# A nanobody at the methionine loop of Cmr5

A methionine sits in a loop beside a helical surface rich in polar and charged side chains. This is our site on the CRISPR type III-B/RAMP module-associated protein Cmr5 from Alphaproteobacteria, and the binder is a nanobody. Every structure and every effect on binding here is a computational prediction, not a measurement.

Target: MSPRSLDQERARHALDQIRILEQRGTPGKYVSYVKALPAAILANGLGQALATELATQDAAHKKLVEQVTDWLRQAPSSPFSQCMTPKDLLESIFQSDQRAYVWAQAEAIAYIGWLKKLAVAFLDGPASENTKAAGDGG

Starting nanobody: EVQLVESGGGLVQTGDSLRLSCAASGSSGVLDMPAWFRQAPGKQRELVARVKEDGSINYADFAKVRFTISRDTAKQTVYLQMSSLRPEDTAVYYCAVNVNLEAYWGQGTQVTVSS

Backbone model:
């Protein structure tokens, strides 16, 4: 079995998500938020970091948390496949044993690493995080 | 306000087919990410099928071959076509939707499969 296959699956899922944003418009400061999320997870833990993302009404935060949730619930061997929403995921993480929590945090960091790289490459380019925010060249 | 009403459940025999419907009310996009779950007596609720934001479908292993989720957005209705039903498919079936990161659930419809 190849560890590359799992990492390629993360990258493919992340690319699909970034291509959707490229085509349909990138919410506000999405690129800035995806760049910051790994450090927030390392500093505060996955549960608190995701809860903070959900506490806002910001479309970019909501999109980011939804992307992470979608990967975590469909990733191979995930204990979270039954989650309907990010709130369901948080509840499951808070109720999970340490093994499932550690898996979820490591997997989220690996996945967000791909989201970050691809967001910079396809959405941000050499410019600031605010490129394409309006989806119409504003 | 999002409201979901399931219908189409009933008592059927092993091998039969059954089509469940879920009528949704609410704003546009209410059926962007619908799902079906089921709960058998004494068991935890489990996924049957969901439609993801990109339109792809995630089926539970037991459902991949025998069940099909579909939707008619003009009628604001989601369907679960079940075929080759077995006694272990006996459960209350629930429709659910994800709207703005909130889950909304129907009251459920009973499916009973006799041997």
């Amino acid at each position: 079995m190849s560890p590359r296959s799992l990492d390629q699956e993360r990258a493919r899922h992340a690319l699909d998500q970034i291509r959707i944003l490229e085509q349909r418009g990138t919410p506000g400061k999405y690129v800035s938020y995806v760049k910051a999320l790994p450090a927030a997870i390392l500093a505060n833990g996955l549960g608190q970091a995701l809860a903070t993302e959900l506490a806002t009404q910001d479309a970019a935060h909501k999109k980011l948390v939804e992307q992470v949730t979608d990967w975590l619930r469909q990733a191979p061997s995930s204990p979270f496949s039954q989650c309907m929403t990010p709130k369901d995921l948080l509840e499951s993480i808070f109720q999970s044993d340490q093994r499932a929590y550690v898996w979820a945090q490591a997997e989220a960091i690996a996945y967000i690493g791909w989201l970050k790289k691809l967001a910079v490459a396809f959405l941000d380019g050499p410019a600031s995080e605010n490129t394409k925010a309006a989806g119409d060249g504003g | 306000e999002v409201q979901l009403v399931e219908s189409g459940g009933g008592l059927v025999q092993t091998g039969d087919s059954l089509r469940l419907s879920c009528a949704a009310s609410g704003s546009s996009g209410v059926l962007d990410m619908p799902a079906w779950f089921r709960q058998a007596p004494g068991k935890q609720r489990e996924l049957v099928a969901r439609v993801k934001e990109d339109g792809s479908i995630n089926y539970a292993d037991f459902a991949k071959v025998r069940f099909t989720i579909s939707r008619d957005t003009a009628k604001q209705t989601v369907y679960l076509q079940m075929s080759s039903l077995r006694p272990e498919d006996t459960a209350v079936y629930y429709c659910a939707v994800n709207v703005n990161l909130e889950a909304y659930w129907g009251q459920g419809t009973q499916v009973t499969v006799s041997s």

Numbering runs sequentially along each chain, without an antibody scheme. All mutations are in the binder, and each round is compared with the parent sequence, the best design so far.

## Around the methionine loop

Q: In CDR3, the binder's Asn98 rests on the target's Thr85, and Ala103 on its Met84. Is the N98L, A103L version a better binder than the parent sequence?

A: No, it is predicted to be far poorer, and no reliable pose emerges. A leucine may crowd Met84, but the two mutations cannot be judged separately.

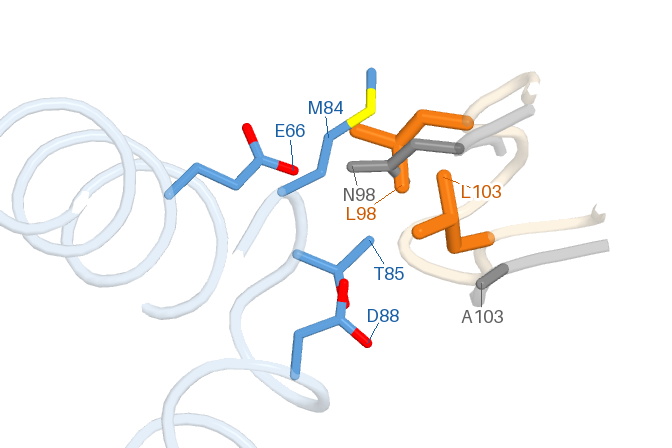
N98L and A103L near the target's Glu66, Met84 and Thr85, with old side chains gray, new ones orange and target residues blue. Each close-up shows one of several predicted models, with close polar atoms joined by dashes; the discussion ignores those that don't recur across predictions.

Q: Arg50 in CDR2 lies against the target's Arg73, despite their like charges, and hydrogen bonds to the backbone of Ser81 and Cys83. Is the R50F variant worse at binding?

A: No, the predictions are comparable, so Arg50 stays. Phenylalanine contacts Arg73 and Met84, and that packing may offset the lost hydrogen bonds.

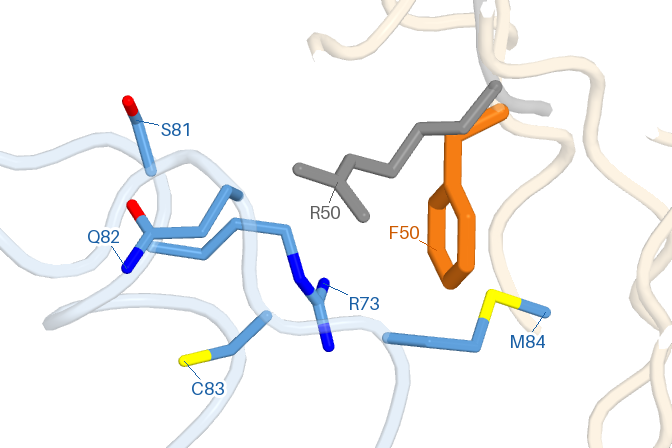
R50F beside the target's Arg73 and Ser81 through Met84.

## CDR2 against the helices

Q: Lys52 forms a salt bridge with the target's Asp70 and a hydrogen bond with Gln74. Does K52S compromise binding?

A: It doesn't; predicted binding strengthens, and Ser52 is kept. Serine hydrogen bonds to both residues, though CDR3 loses contacts with the target's Thr85 and Lys87. The shorter side chain may let CDR2 settle more comfortably.

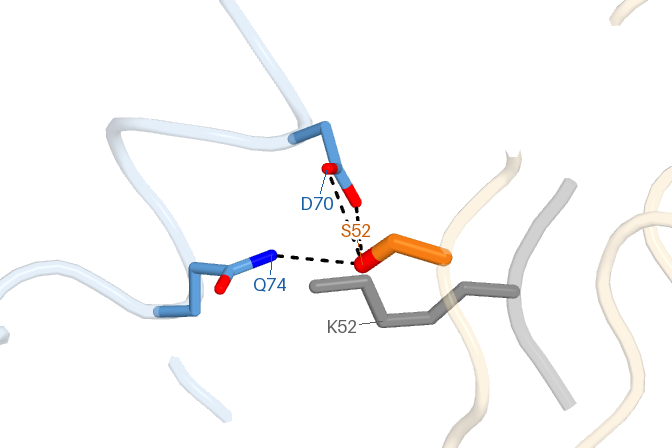
K52S with the target's Asp70 and Gln74.

Q: Glu53 makes a salt bridge with the target's Lys63. Gain, loss or no change from E53L?

A: A predicted gain, and Leu53 joins the parent sequence. It nestles among the target's Gln17, Glu66, Gln67 and Asp70. Its backbone hydrogen bonds to Asp70, while Ser52 loses that bond. Polar side chains have nonpolar stems, and covering them is probably worth more than the salt bridge.

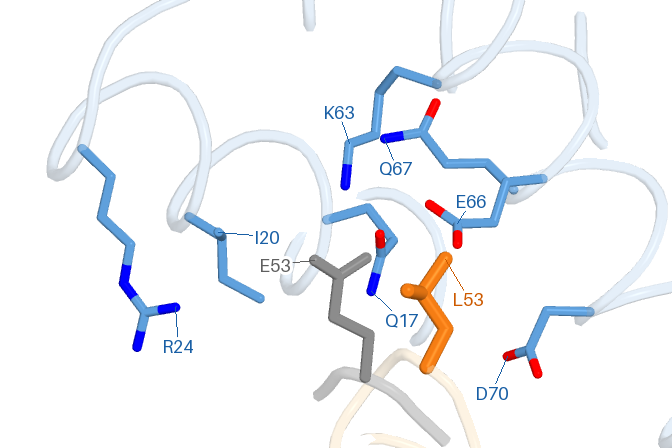
E53L among the target's Gln17, Lys63, Glu66, Gln67 and Asp70.

Q: With Leu53 lodged among those four target residues, is L53T likely to gain or lose affinity?

A: It is likely to lose a great deal, and no dependable pose is found. Threonine, shorter and more polar, probably cannot fill the same space.

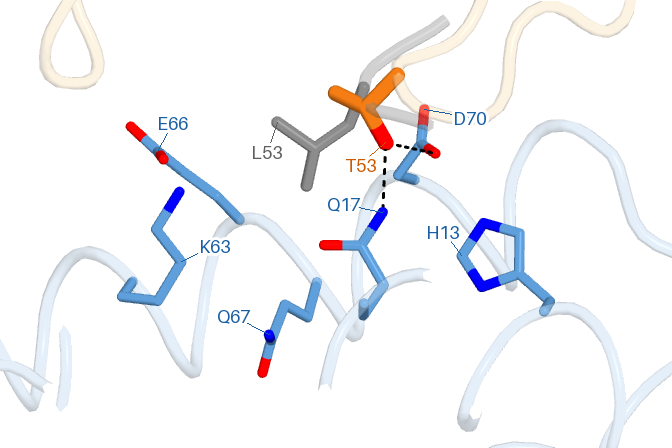
L53T near the target's Gln17, Glu66, Gln67 and Asp70.

## Between Lys62 and Gln17

Q: Asn100 in CDR3 has no consistent contact with the target. How does the N100D variant bind compared with the parent sequence?

A: More tightly, by prediction, so Asp100 is carried forward. It forms a salt bridge with the target's Lys62, apparently adding an attraction with almost no change in size.

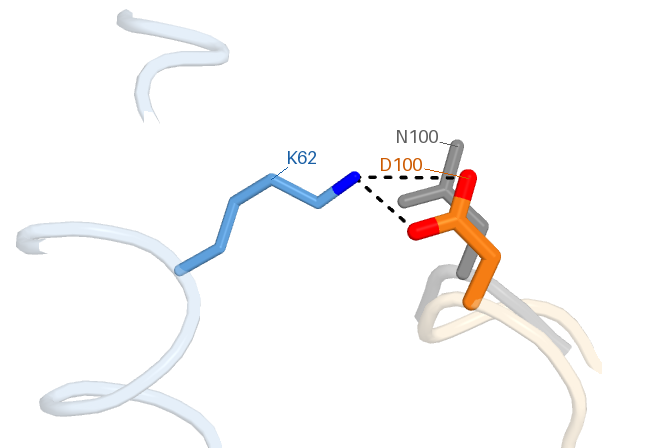
N100D beside the target's Lys62.

Q: Leu53 still touches the target's Gln17, Glu66, Gln67 and Asp70. Is the L53Y version a better binder?

A: No, it is modelled as much poorer. Tyrosine gives up those contacts for the target's Ile20, and the binder's Asp54 loses touch with His13. Ser52 gains hydrogen bonds, but the ring seems too bulky for leucine's niche.

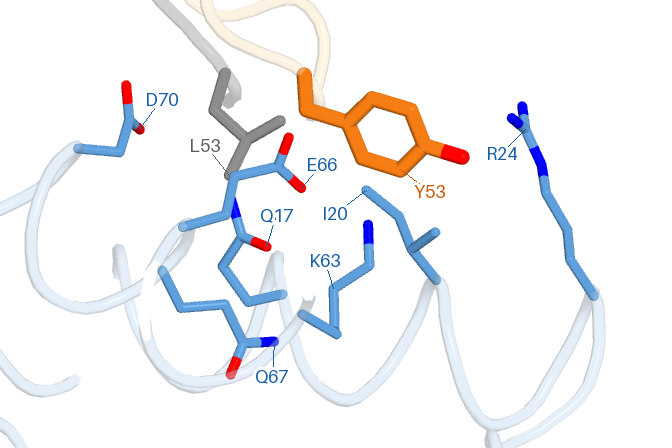
L53Y with the target's Gln17, Ile20, Glu66, Gln67 and Asp70.

Q: Arg50 holds the target's loop backbone and leans on Arg73, while Asp100 pairs with Lys62. Is the R50Y, D100E variant worse at binding?

A: Yes, far worse in the prediction, with no trustworthy pose. Phenylalanine was tolerated at 50 earlier, so a ring alone is an incomplete explanation. Tyrosine's hydroxyl, the longer acid or both could be responsible.

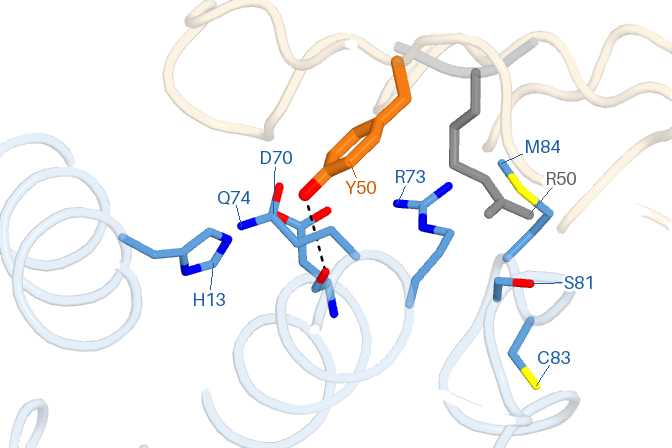
R50Y near the target's Arg73, Ser81, Cys83 and Met84.

## The helices and the loop together

Q: The binder's Asp54 touches the target's His13, hydrogen bonds to Gln74 and sits near the like-charged Asp70. Asn98 now rests on Met84 and hydrogen bonds to its backbone. Does D54T with N98Y compromise binding?

A: It doesn't; computed binding improves, and both are kept. Thr54 lies against His13, Asp16 and Gln17. Tyr98 spans Glu66, Met84, Thr85 and Pro86, with a hydrogen bond to Glu66. Less charge repulsion and broader packing could both help, though this round cannot divide the credit.

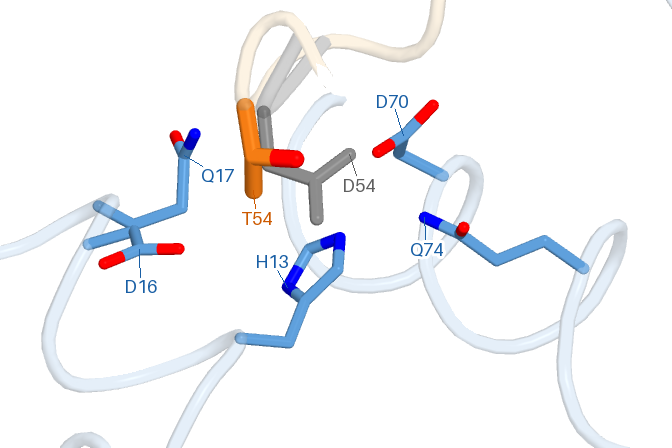
D54T among the target's His13, Asp16, Gln17, Asp70 and Gln74.

Q: Arg50 remains close to the target's positive Arg73 and bonded to the loop backbone. Gain, loss or no change from R50E?

A: A large predicted loss, without a credible pose. Opposite charges look attractive, but glutamate offers neither arginine's hydrogen bond donors nor phenylalanine's broad face, which may matter more here.

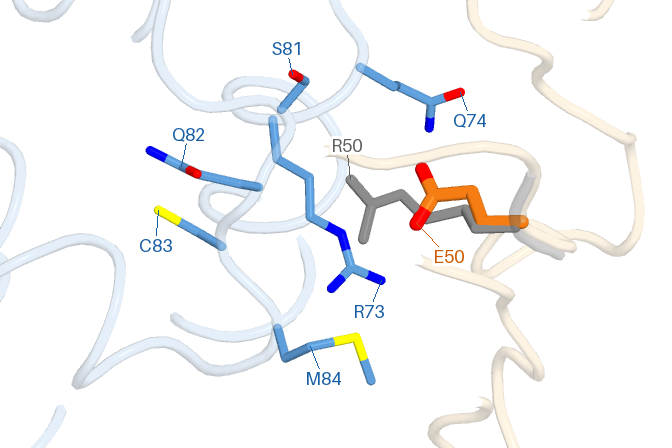
R50E laid onto the earlier design's pose, near the target's Arg73 and Ser81 through Met84.

Q: Leu53 sits in its helical niche, and Tyr98 reaches from the target's Glu66 to the methionine loop. Is L53E with Y98K likely to gain or lose affinity?

A: It is likely to lose heavily. Glu53 touches Ile20 and forms salt bridges with Arg24 and Lys63, while Lys98 pairs with Glu66 and touches Met84. Other CDR2 contacts fall away. The charge pairs apparently cannot replace the lost packing, though neither mutation is isolated here.

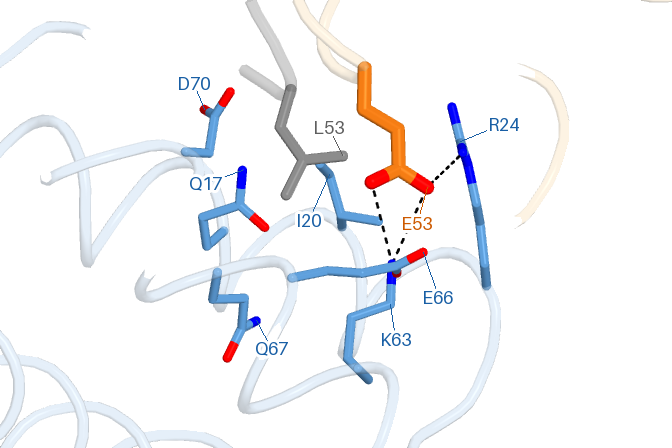
L53E with the target's Ile20, Arg24, Lys63 and neighboring residues.

## Beside Gln74 and Met84

Q: Asn58 in CDR2 rests on the target's Gln74 and hydrogen bonds to it. How does the N58D variant bind compared with the parent sequence?

A: Much the same, by prediction, so Asn58 stays. Aspartate keeps the contact without the hydrogen bond, suggesting that bond contributes little.

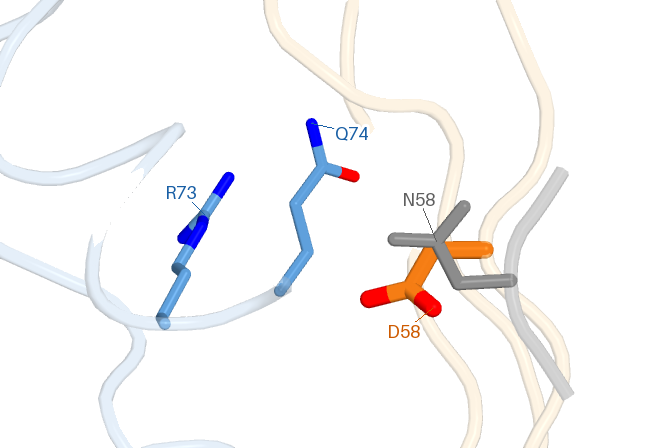
N58D beside the target's Arg73 and Gln74.

Q: Tyr98 covers the target's Met84, Thr85 and Pro86 and hydrogen bonds to Glu66. Is the Y98V version a better binder?

A: No, it is predicted to be poorer. Valine retains only Met84, which suggests that tyrosine's reach matters in its own right.

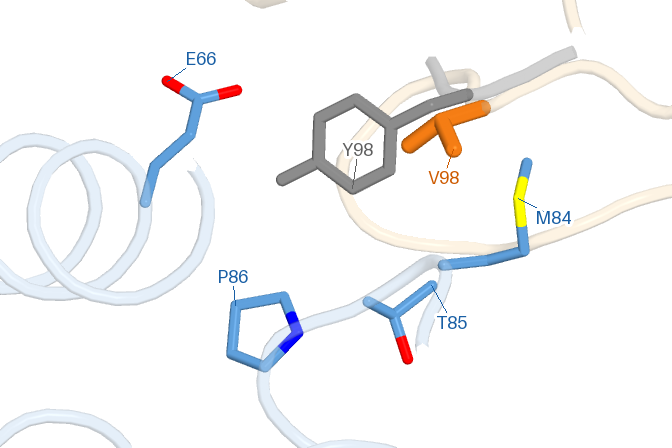
Y98V with the target's Glu66, Met84, Thr85 and Pro86.

Q: Val97 in CDR3 only grazes the target's Met84. Is the V97T variant worse at binding?

A: No, the two are computed to be comparable, and Val97 stays. The similarly shaped threonine makes the same glancing contact, so little seems to be at stake.

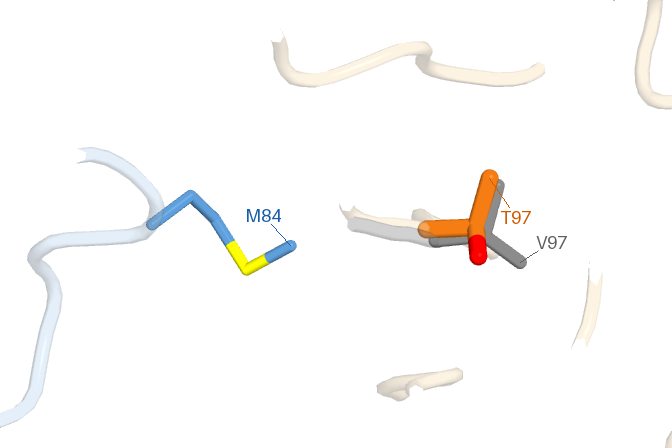
V97T near the target's Met84.

Q: Ser56 in CDR2 just brushes the target's Gln74. Does S56A compromise binding?

A: No, predicted binding is intact, though no better, so Ser56 stays. Alanine makes no lasting contact, and the hydroxyl appears dispensable.

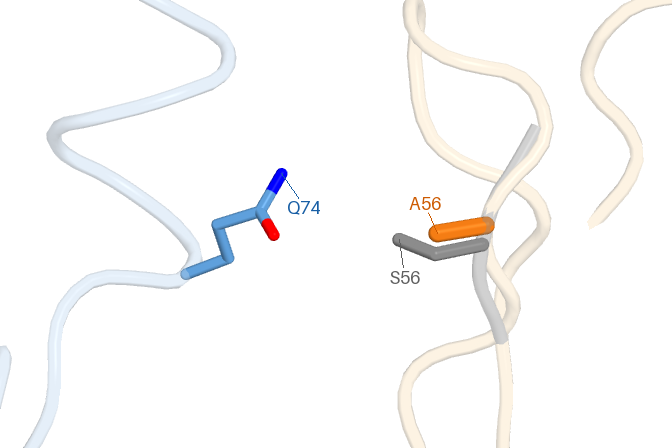
S56A near the target's Gln74.

## What the Cmr5 surface asks for

The best design carries K52S, E53L, D54T, N98Y and N100D. It is predicted to bind far better than the starting nanobody, with a confidently modelled interface.

Final nanobody: EVQLVESGGGLVQTGDSLRLSCAASGSSGVLDMPAWFRQAPGKQRELVARVSLTGSINYADFAKVRFTISRDTAKQTVYLQMSSLRPEDTAVYYCAVYVDLEAYWGQGTQVTVSS

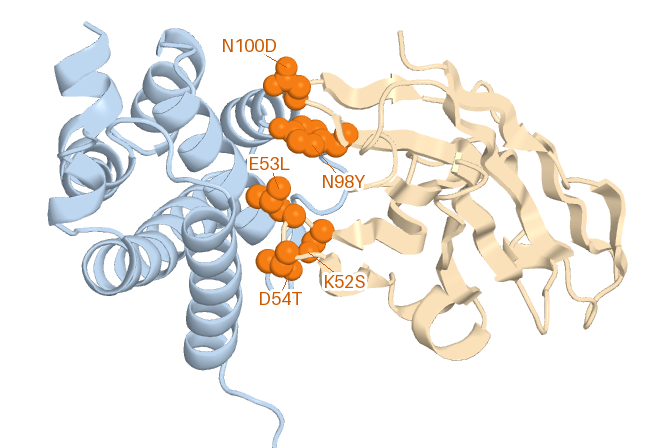
The final complex, with the target pale blue, the binder pale orange and side chains that differ from the start as orange spheres.

The predictions favor enclosing the target's Met84, here with the binder's Phe37, Ala96, Tyr98, Ala103 and Trp105. Tyrosine at 98 links that loop to Glu66 and outperforms valine. Nearby, Leu101 lies against the target's Leu54, Lys62, Glu66 and Pro86, and aspartate at 100 supplies a partner for Lys62.

In CDR2, they favor arginine at 50, with phenylalanine an earlier equal, a small serine at 52 and leucine at 53. Neutral threonine at 54 suits the model, although it was never tested alone. Positions 56, 58 and 97 tolerate the conservative swaps tried.

The predictions argue against glutamate at 50 and against threonine, tyrosine or glutamate at 53. Charged as this surface is, they favor salt bridges that add to close packing over those that displace it.